# Shaping a nanobody against a DUF952 protein

The target was a DUF952 domain-containing protein from Xanthomonadales: MITSSGPRPAHIFHFADATQWAEQRLCGEYAPPGWEREGFIHCATAEQIPGVAQRHLQGRTNLLRLTLAAADLGDCLRYDWSEASGDWYPHVYSPIPVSAVCAAEIFLPEQGSVA

The starting nanobody, numbered sequentially along its chain: QVQLQESGGGLVAAGGSLRLSCAASGNTSNIAIMGWYRQAPGKERELVASIISGGKTGYADSVKGRFTISRDNAKNTVYLAMASLKPEDTAVYYCAAIVARYPRGSSRIRDISAYWGQGTQVTVSS

Here is the predicted structure of the unmutated complex.
Amino acid sequence: MITSSGPRPAHIFHFADATQWAEQRLCGEYAPPGWEREGFIHCATAEQIPGVAQRHLQGRTNLLRLTLAAADLGDCLRYDWSEASGDWYPHVYSPIPVSAVCAAEIFLPEQGSVA
Amino acid sequence: QVQLQESGGGLVAAGGSLRLSCAASGNTSNIAIMGWYRQAPGKERELVASIISGGKTGYADSVKGRFTISRDNAKNTVYLAMASLKPEDTAVYYCAAIVARYPRGSSRIRDISAYWGQGTQVTVSS
């Protein structure tokens, strides 16, 4: 366990370009372009979404919020410390199987909500 | 199904202007996002501008202040007004439409599909 023994949420979230998701889901898994350079895909807990939206997503109109079932990610899901944010963030160390995606919803970052 | 037809590309001198159009036809009732992407030779396709059904627009940093996306809601047509064009804007420009549907009235999982036009060439000469 990377964090303390506190509970882990059942769902985590990833923000994808809508066209990338629409195309890649047909192949059975999704990863954003260039994810291989870091070796993981950035995700957030529900509580972390407002901060992620404020810092990284403002002005974007092409976003989907993907809801991921943590149980379906297995050992590829890890929580890593972010010095910049002072918190533990969920990272997925493989492409995300489409079967782990419970919802894909248009996200409006200025409102912090799905459409 | 949605069909997209781009027009308005061509050759233009640096500093010039062009206006691209993209008309959507077919089953257009659930189009949630329309936008413009471009692809230069040897590069990945990149988002240029998009507009959501409520009218909010977004732009790539490289085009902010020079390009304007707009929509004619009655005609399901989006436009890209390009001003102060630079040689690095040379690319094939593609219109994209994102359709979001509920498969059986479920509110939990939307069916998200992307539709693309054939592309229109923009060439900016120095």

Every structure and binding outcome here was computed, not measured.

## CDR3 and the target's helical face

With A32H, K56L and I112M in the binder, the target was predicted to find it a far looser partner. Originally, binder A32 grazed target I106, K56 rested on target T61, and I112 nestled against target W21 and L64. The variant could not be placed reliably, so its contacts offered no explanation, and the starting design remained the running best.

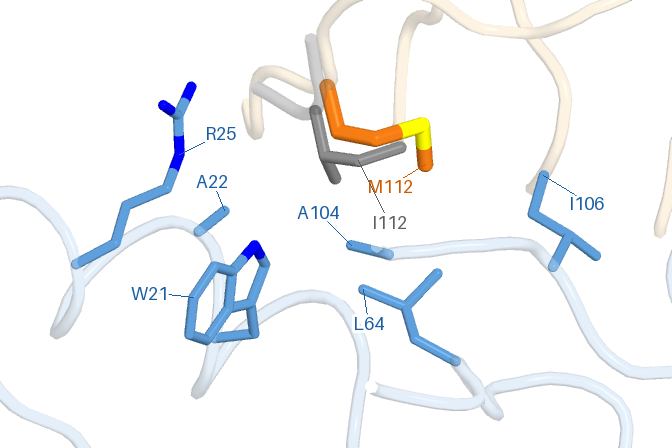
I112M, overlaid on the earlier pose, near target W21, R25 and L64, with the old side chain gray, the new orange and target residues blue. Only one of the repeated predictions is pictured each time, with dashes for its possible hydrogen bonds; the text goes by what most predictions agree on, which may be fewer bonds.

I109V and A114V left the binder's modelled hold tighter, and both were carried forward. Position 109 gave up its packing against target C102. However, where A114 had only skimmed target T19 and A22, valine pressed against both and against E23. Its extra methyl groups probably filled space beside the helix, although neither mutation was tested alone.

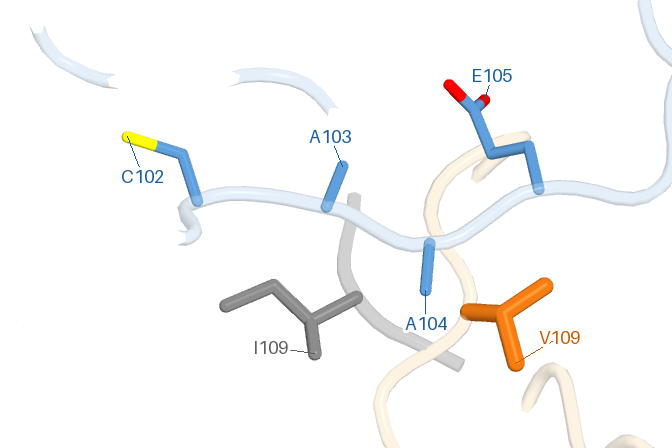
I109V beside target C102, A103 and A104.

The I98L and Y102F variant had lower predicted affinity than the running best. Leucine kept isoleucine's contacts with target A18 and T19, while F102 lost tyrosine's faint touch on target I106 and A115. Binder Y37 even gained a hydrogen bond to target T19, so the contacts did not readily explain the decline.

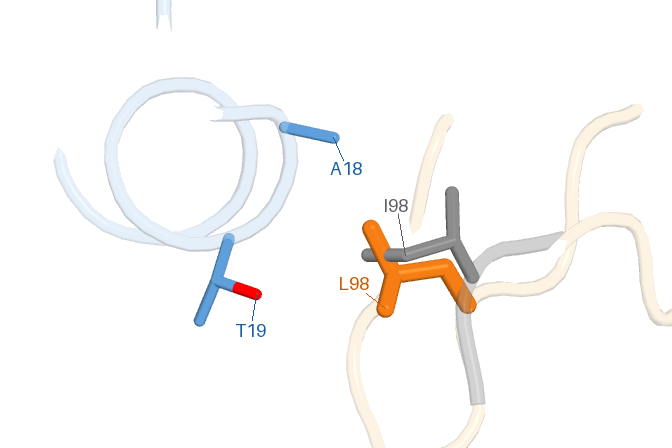
I98L beside target A18 and T19.

Given G58Q and I112Y, the binder became a looser partner in the prediction. Glutamine reached target R60 and hydrogen-bonded to the backbone of T61, which glycine had hardly met. Tyrosine lay against target L64, A104 and I106, but lost isoleucine's contact with W21 and backbone hydrogen bond to R25. The ring may have been too bulky to sit where isoleucine had.

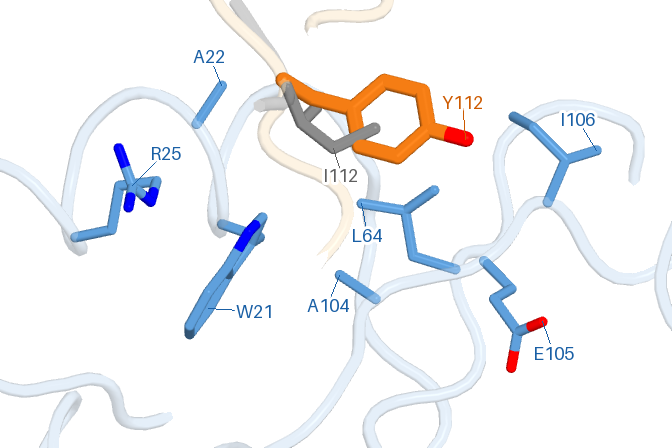
I112Y among target W21, R25, L64 and I106.

## CDR2 at the target's T61 loop, and the flanks of CDR3

S50N and S107G left the computed hold far looser. Like serine, N50 hydrogen-bonded to target T61, and position 107 had no lasting contact before or after. Binder K56 lost target E110. Glycine may have made CDR3 floppier, but the contacts explained little of so large a drop.

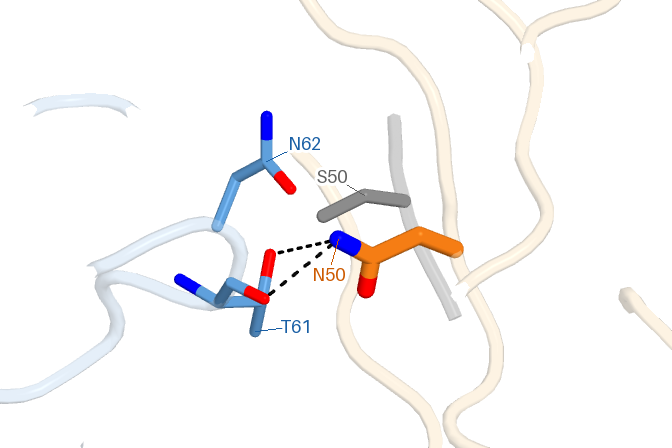
S50N beside target T61 and N62.

For I98F with S113D, predicted affinity fell sharply. F98 still met target A18 and T19, and D113 turned serine's glancing contact with target R25 into a salt bridge. However, binder R101 came close to that same positive charge, and binder I33, I112 and V114 lost their packing on target N62, W21 and T19, respectively. These costs plausibly outweighed the new bridge.

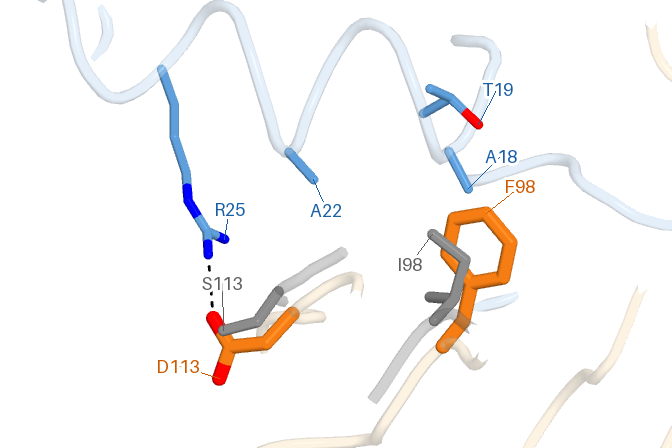
I98F and S113D near target A18, T19, A22 and R25.

With G58I and S113A, the target was expected to find the binder a much looser partner. Binder G58 had brushed target G59 and T61, and binder S113 had brushed target A22 and R25. No dependable bound arrangement emerged, leaving the cause open.

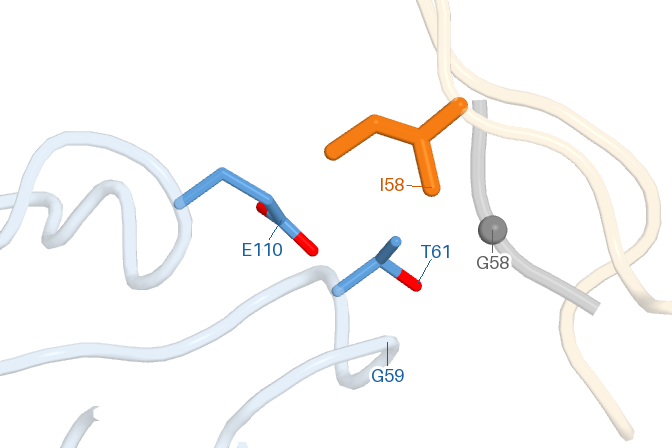
G58I near target G59, T61 and E110.

K56G and R108I left the modelled hold about as it was, and were not kept. Lysine's packing against target T61 and E110 and arginine's against target A103 both dwindled to light touches. Neither long, charged side chain therefore seemed essential.

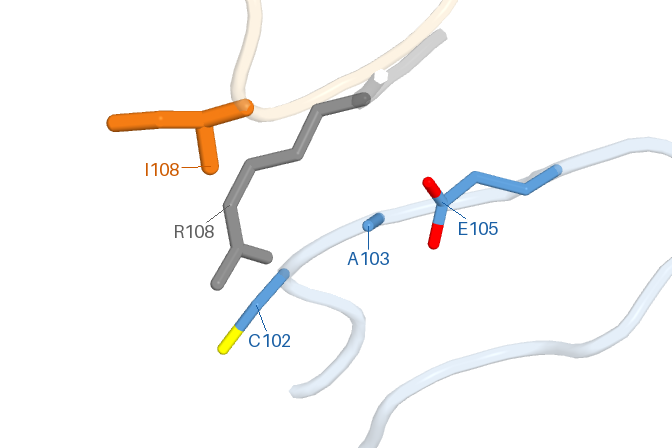
R108I beside target C102, A103 and E105.

## The CDR3 tip and the target's C102–I106 strand

The S107M and S113P variant had far lower predicted affinity. The binder shifted: position 107, previously free, just reached target C102 and A103, while proline lost serine's slight contact with the helix. Binder L47, I98 and V114 came away from target N62, T19 and E23, respectively. Proline restricts the backbone and may have distorted the loop.

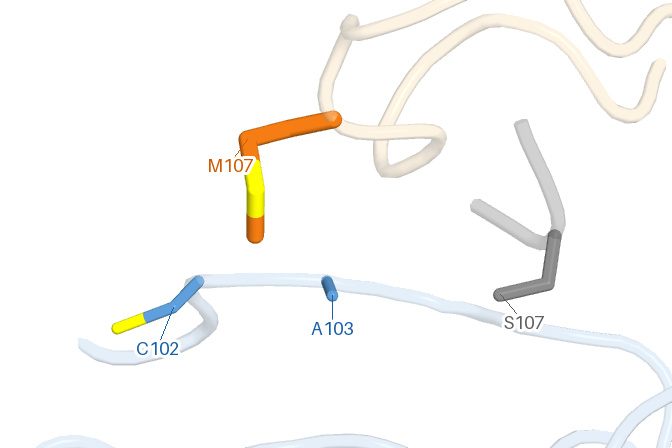
S107M near target C102 and A103, with the old binder overlaid on the new pose.

Carrying S107Y and R108P, the binder was again predicted to be a far looser partner. It docked differently, with Y107 against target H56, and position 108 moving from target A103 to F15, H56 and L57. These contacts belonged to another arrangement, so they could not be read as additions to the old interface.

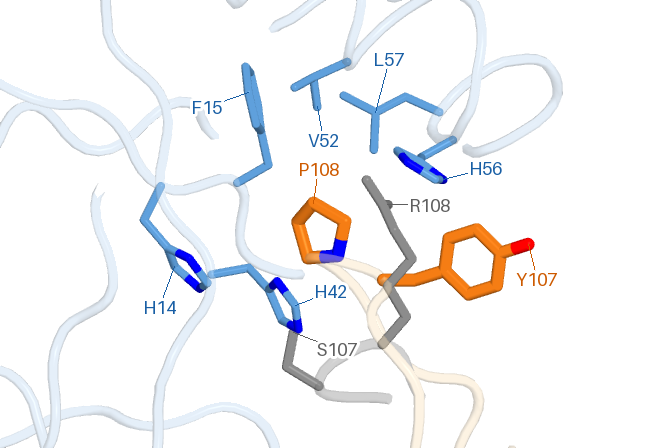
S107Y and R108P near target F15, H56 and L57, with the old binder overlaid on the new pose.

I51Y and R108Y left the computed hold much looser. Y51 lost isoleucine's marginal contact with target T61, and Y108 only skimmed the strand where arginine had packed. Position 51 usually points into a nanobody's core, so tyrosine there may have disturbed CDR2, consistent with binder K56 losing target E110.

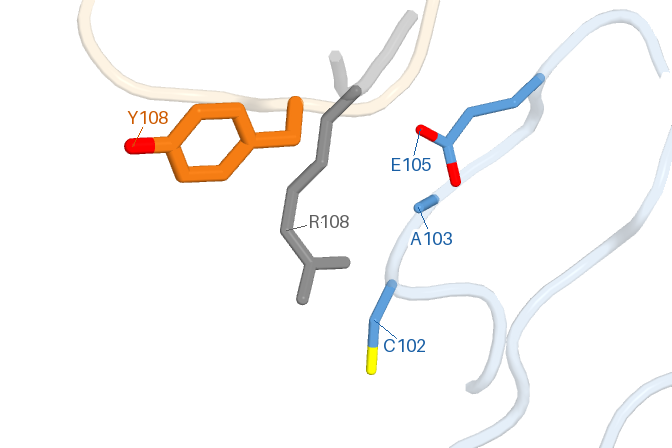
R108Y beside target C102, A103 and E105.

With T57E, V109I and R110L, predicted affinity increased, making this variant the running best. E57 stayed as peripheral as threonine, while the restored I109 lay against target C102 and A103. Whereas R110 had no stable partner, leucine packed along target A104, E105 and I106 and formed a backbone-to-backbone hydrogen bond with A104. Nonpolar side chains probably suited this largely nonpolar stretch, though no single mutation could be credited.

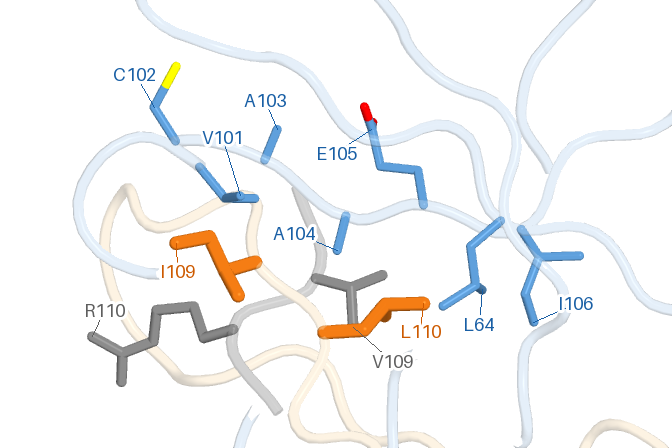
V109I and R110L along target C102 to I106.

## Around target R25, E105 and T61

Once G58A and D111K were introduced, the target was predicted to find the binder a far looser partner. The backbone of G58 had hydrogen-bonded to target T61, and D111 had formed a salt bridge with target R25. The variant had no trustworthy placement, but lysine would presumably repel R25, and alanine might crowd the T61 loop.

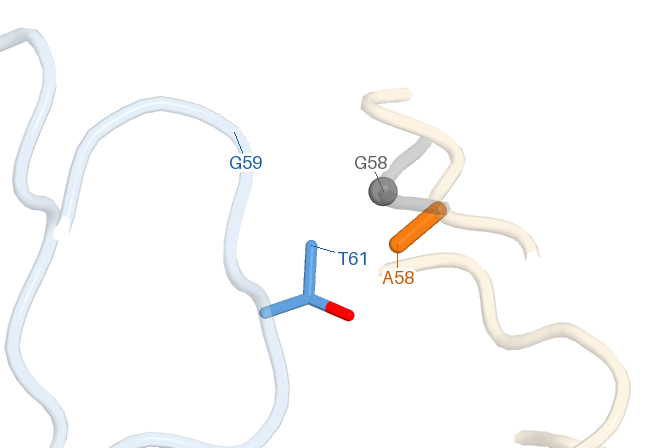
G58A beside target G59 and T61.

P103A and I112V left the modelled hold far tighter, and both were carried forward. Position 103 made no consistent contact either way. V112 gave up target W21 and L64, kept A22 and the backbone hydrogen bond to R25, and now packed against R25 too. Binder R108 lost a salt bridge with target E105, but binder S107 gained a hydrogen bond to it and settled against the target's S113 and V114. Removing proline, shortening residue 112, or both may have let CDR3 reseat.

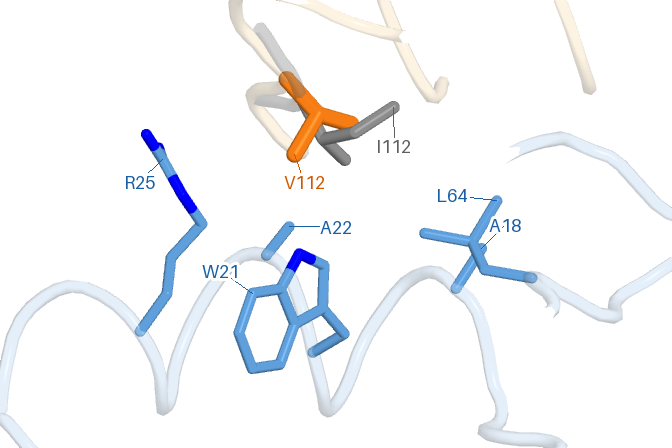
I112V among target W21, A22, R25 and L64.

The S107T and S113L variant roughly matched the running best in predicted affinity and was set aside. Threonine retained a hydroxyl and the hydrogen bond to target E105. Leucine, like serine, merely grazed target A22, suggesting that this side chain added little directly.

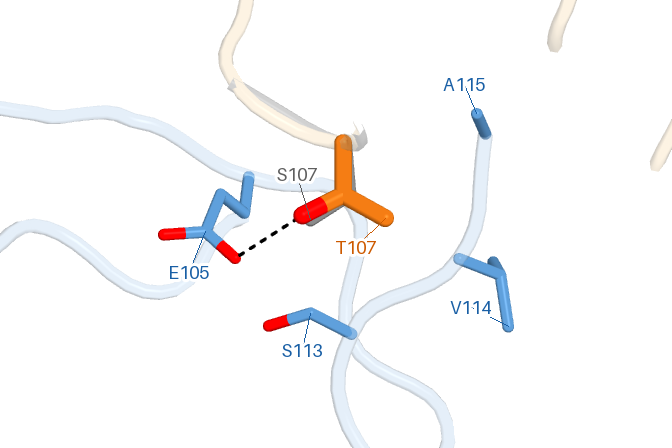
S107T near target E105, S113, V114 and A115.

G58S and S107G made the binder a looser partner in the model. S58 packed against target R60 and T61 and hydrogen-bonded to T61, previously held through glycine's backbone. G107, however, lost the hydrogen bond to target E105 and the packing against target S113 to A115. That loss was a plausible cause, though every variant replacing G58 had also fared worse.

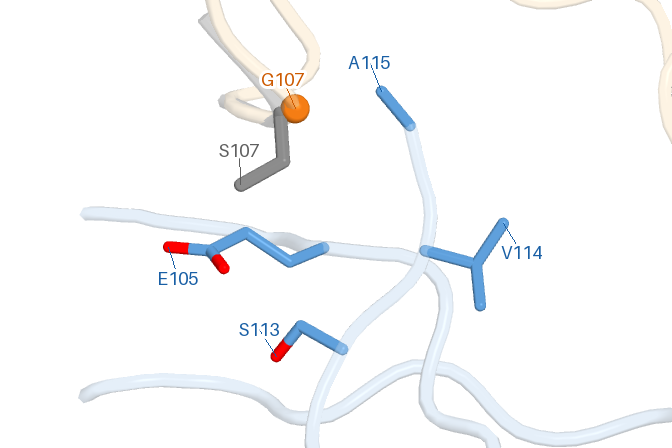
S107G near target E105, S113, V114 and A115.

S50T and I52L left the predicted hold essentially unchanged and were not adopted. Threonine kept serine's bonding to target T61 and also engaged its backbone, while L52 kept T61 but lost target L108. Elsewhere, the binder gained contacts with target Q58 to R60 and shed some with target N62, S113 and A115, perhaps an even trade.

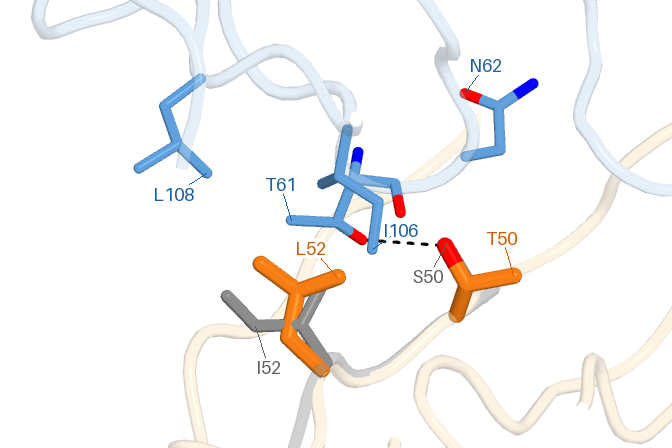
S50T and I52L near target T61, N62 and L108.

## The whole interface

The best design carried T57E, P103A, R110L, I112V and A114V, with position 109 back at isoleucine, and was predicted to bind far more tightly than the start.

Its sequence: QVQLQESGGGLVAAGGSLRLSCAASGNTSNIAIMGWYRQAPGKERELVASIISGGKEGYADSVKGRFTISRDNAKNTVYLAMASLKPEDTAVYYCAAIVARYARGSSRILDVSVYWGQGTQVTVSS

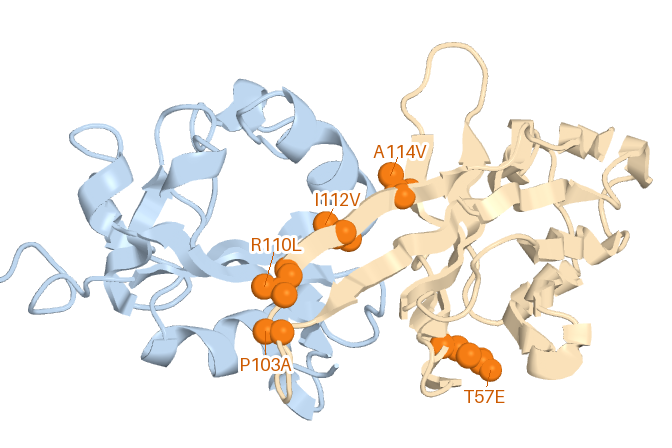
The final complex, with the target pale blue, the binder pale orange and side chains that differ from the start as orange spheres.

Along the target's A18–R25 helix, the predictions favored compact, branched, nonpolar side chains at binder I98, V112 and V114. Framework Y37 and W116 flanked them, hydrogen-bonding to target D17 and E23. Around target T61 and N62, the preferred binder offered a small hydroxyl at 50, glycine at 58, and nonpolar packing from I33, L47 and I52.

Along the target's strand, the predictions favored serine or threonine at binder 107 to meet target E105, and aliphatic residues at 109 and 110. In the confidently modelled final complex, I109 rather than L110 made the backbone pairing with target A104, so leucine's lasting role was uncertain.

The predictions argued against replacing binder G58, reversing the charge at 111, aromatic rings at 98, 107, 108 or 112, tyrosine at 51, and proline at 108 or 113. Each of these came with another mutation, so each warning remained an inference.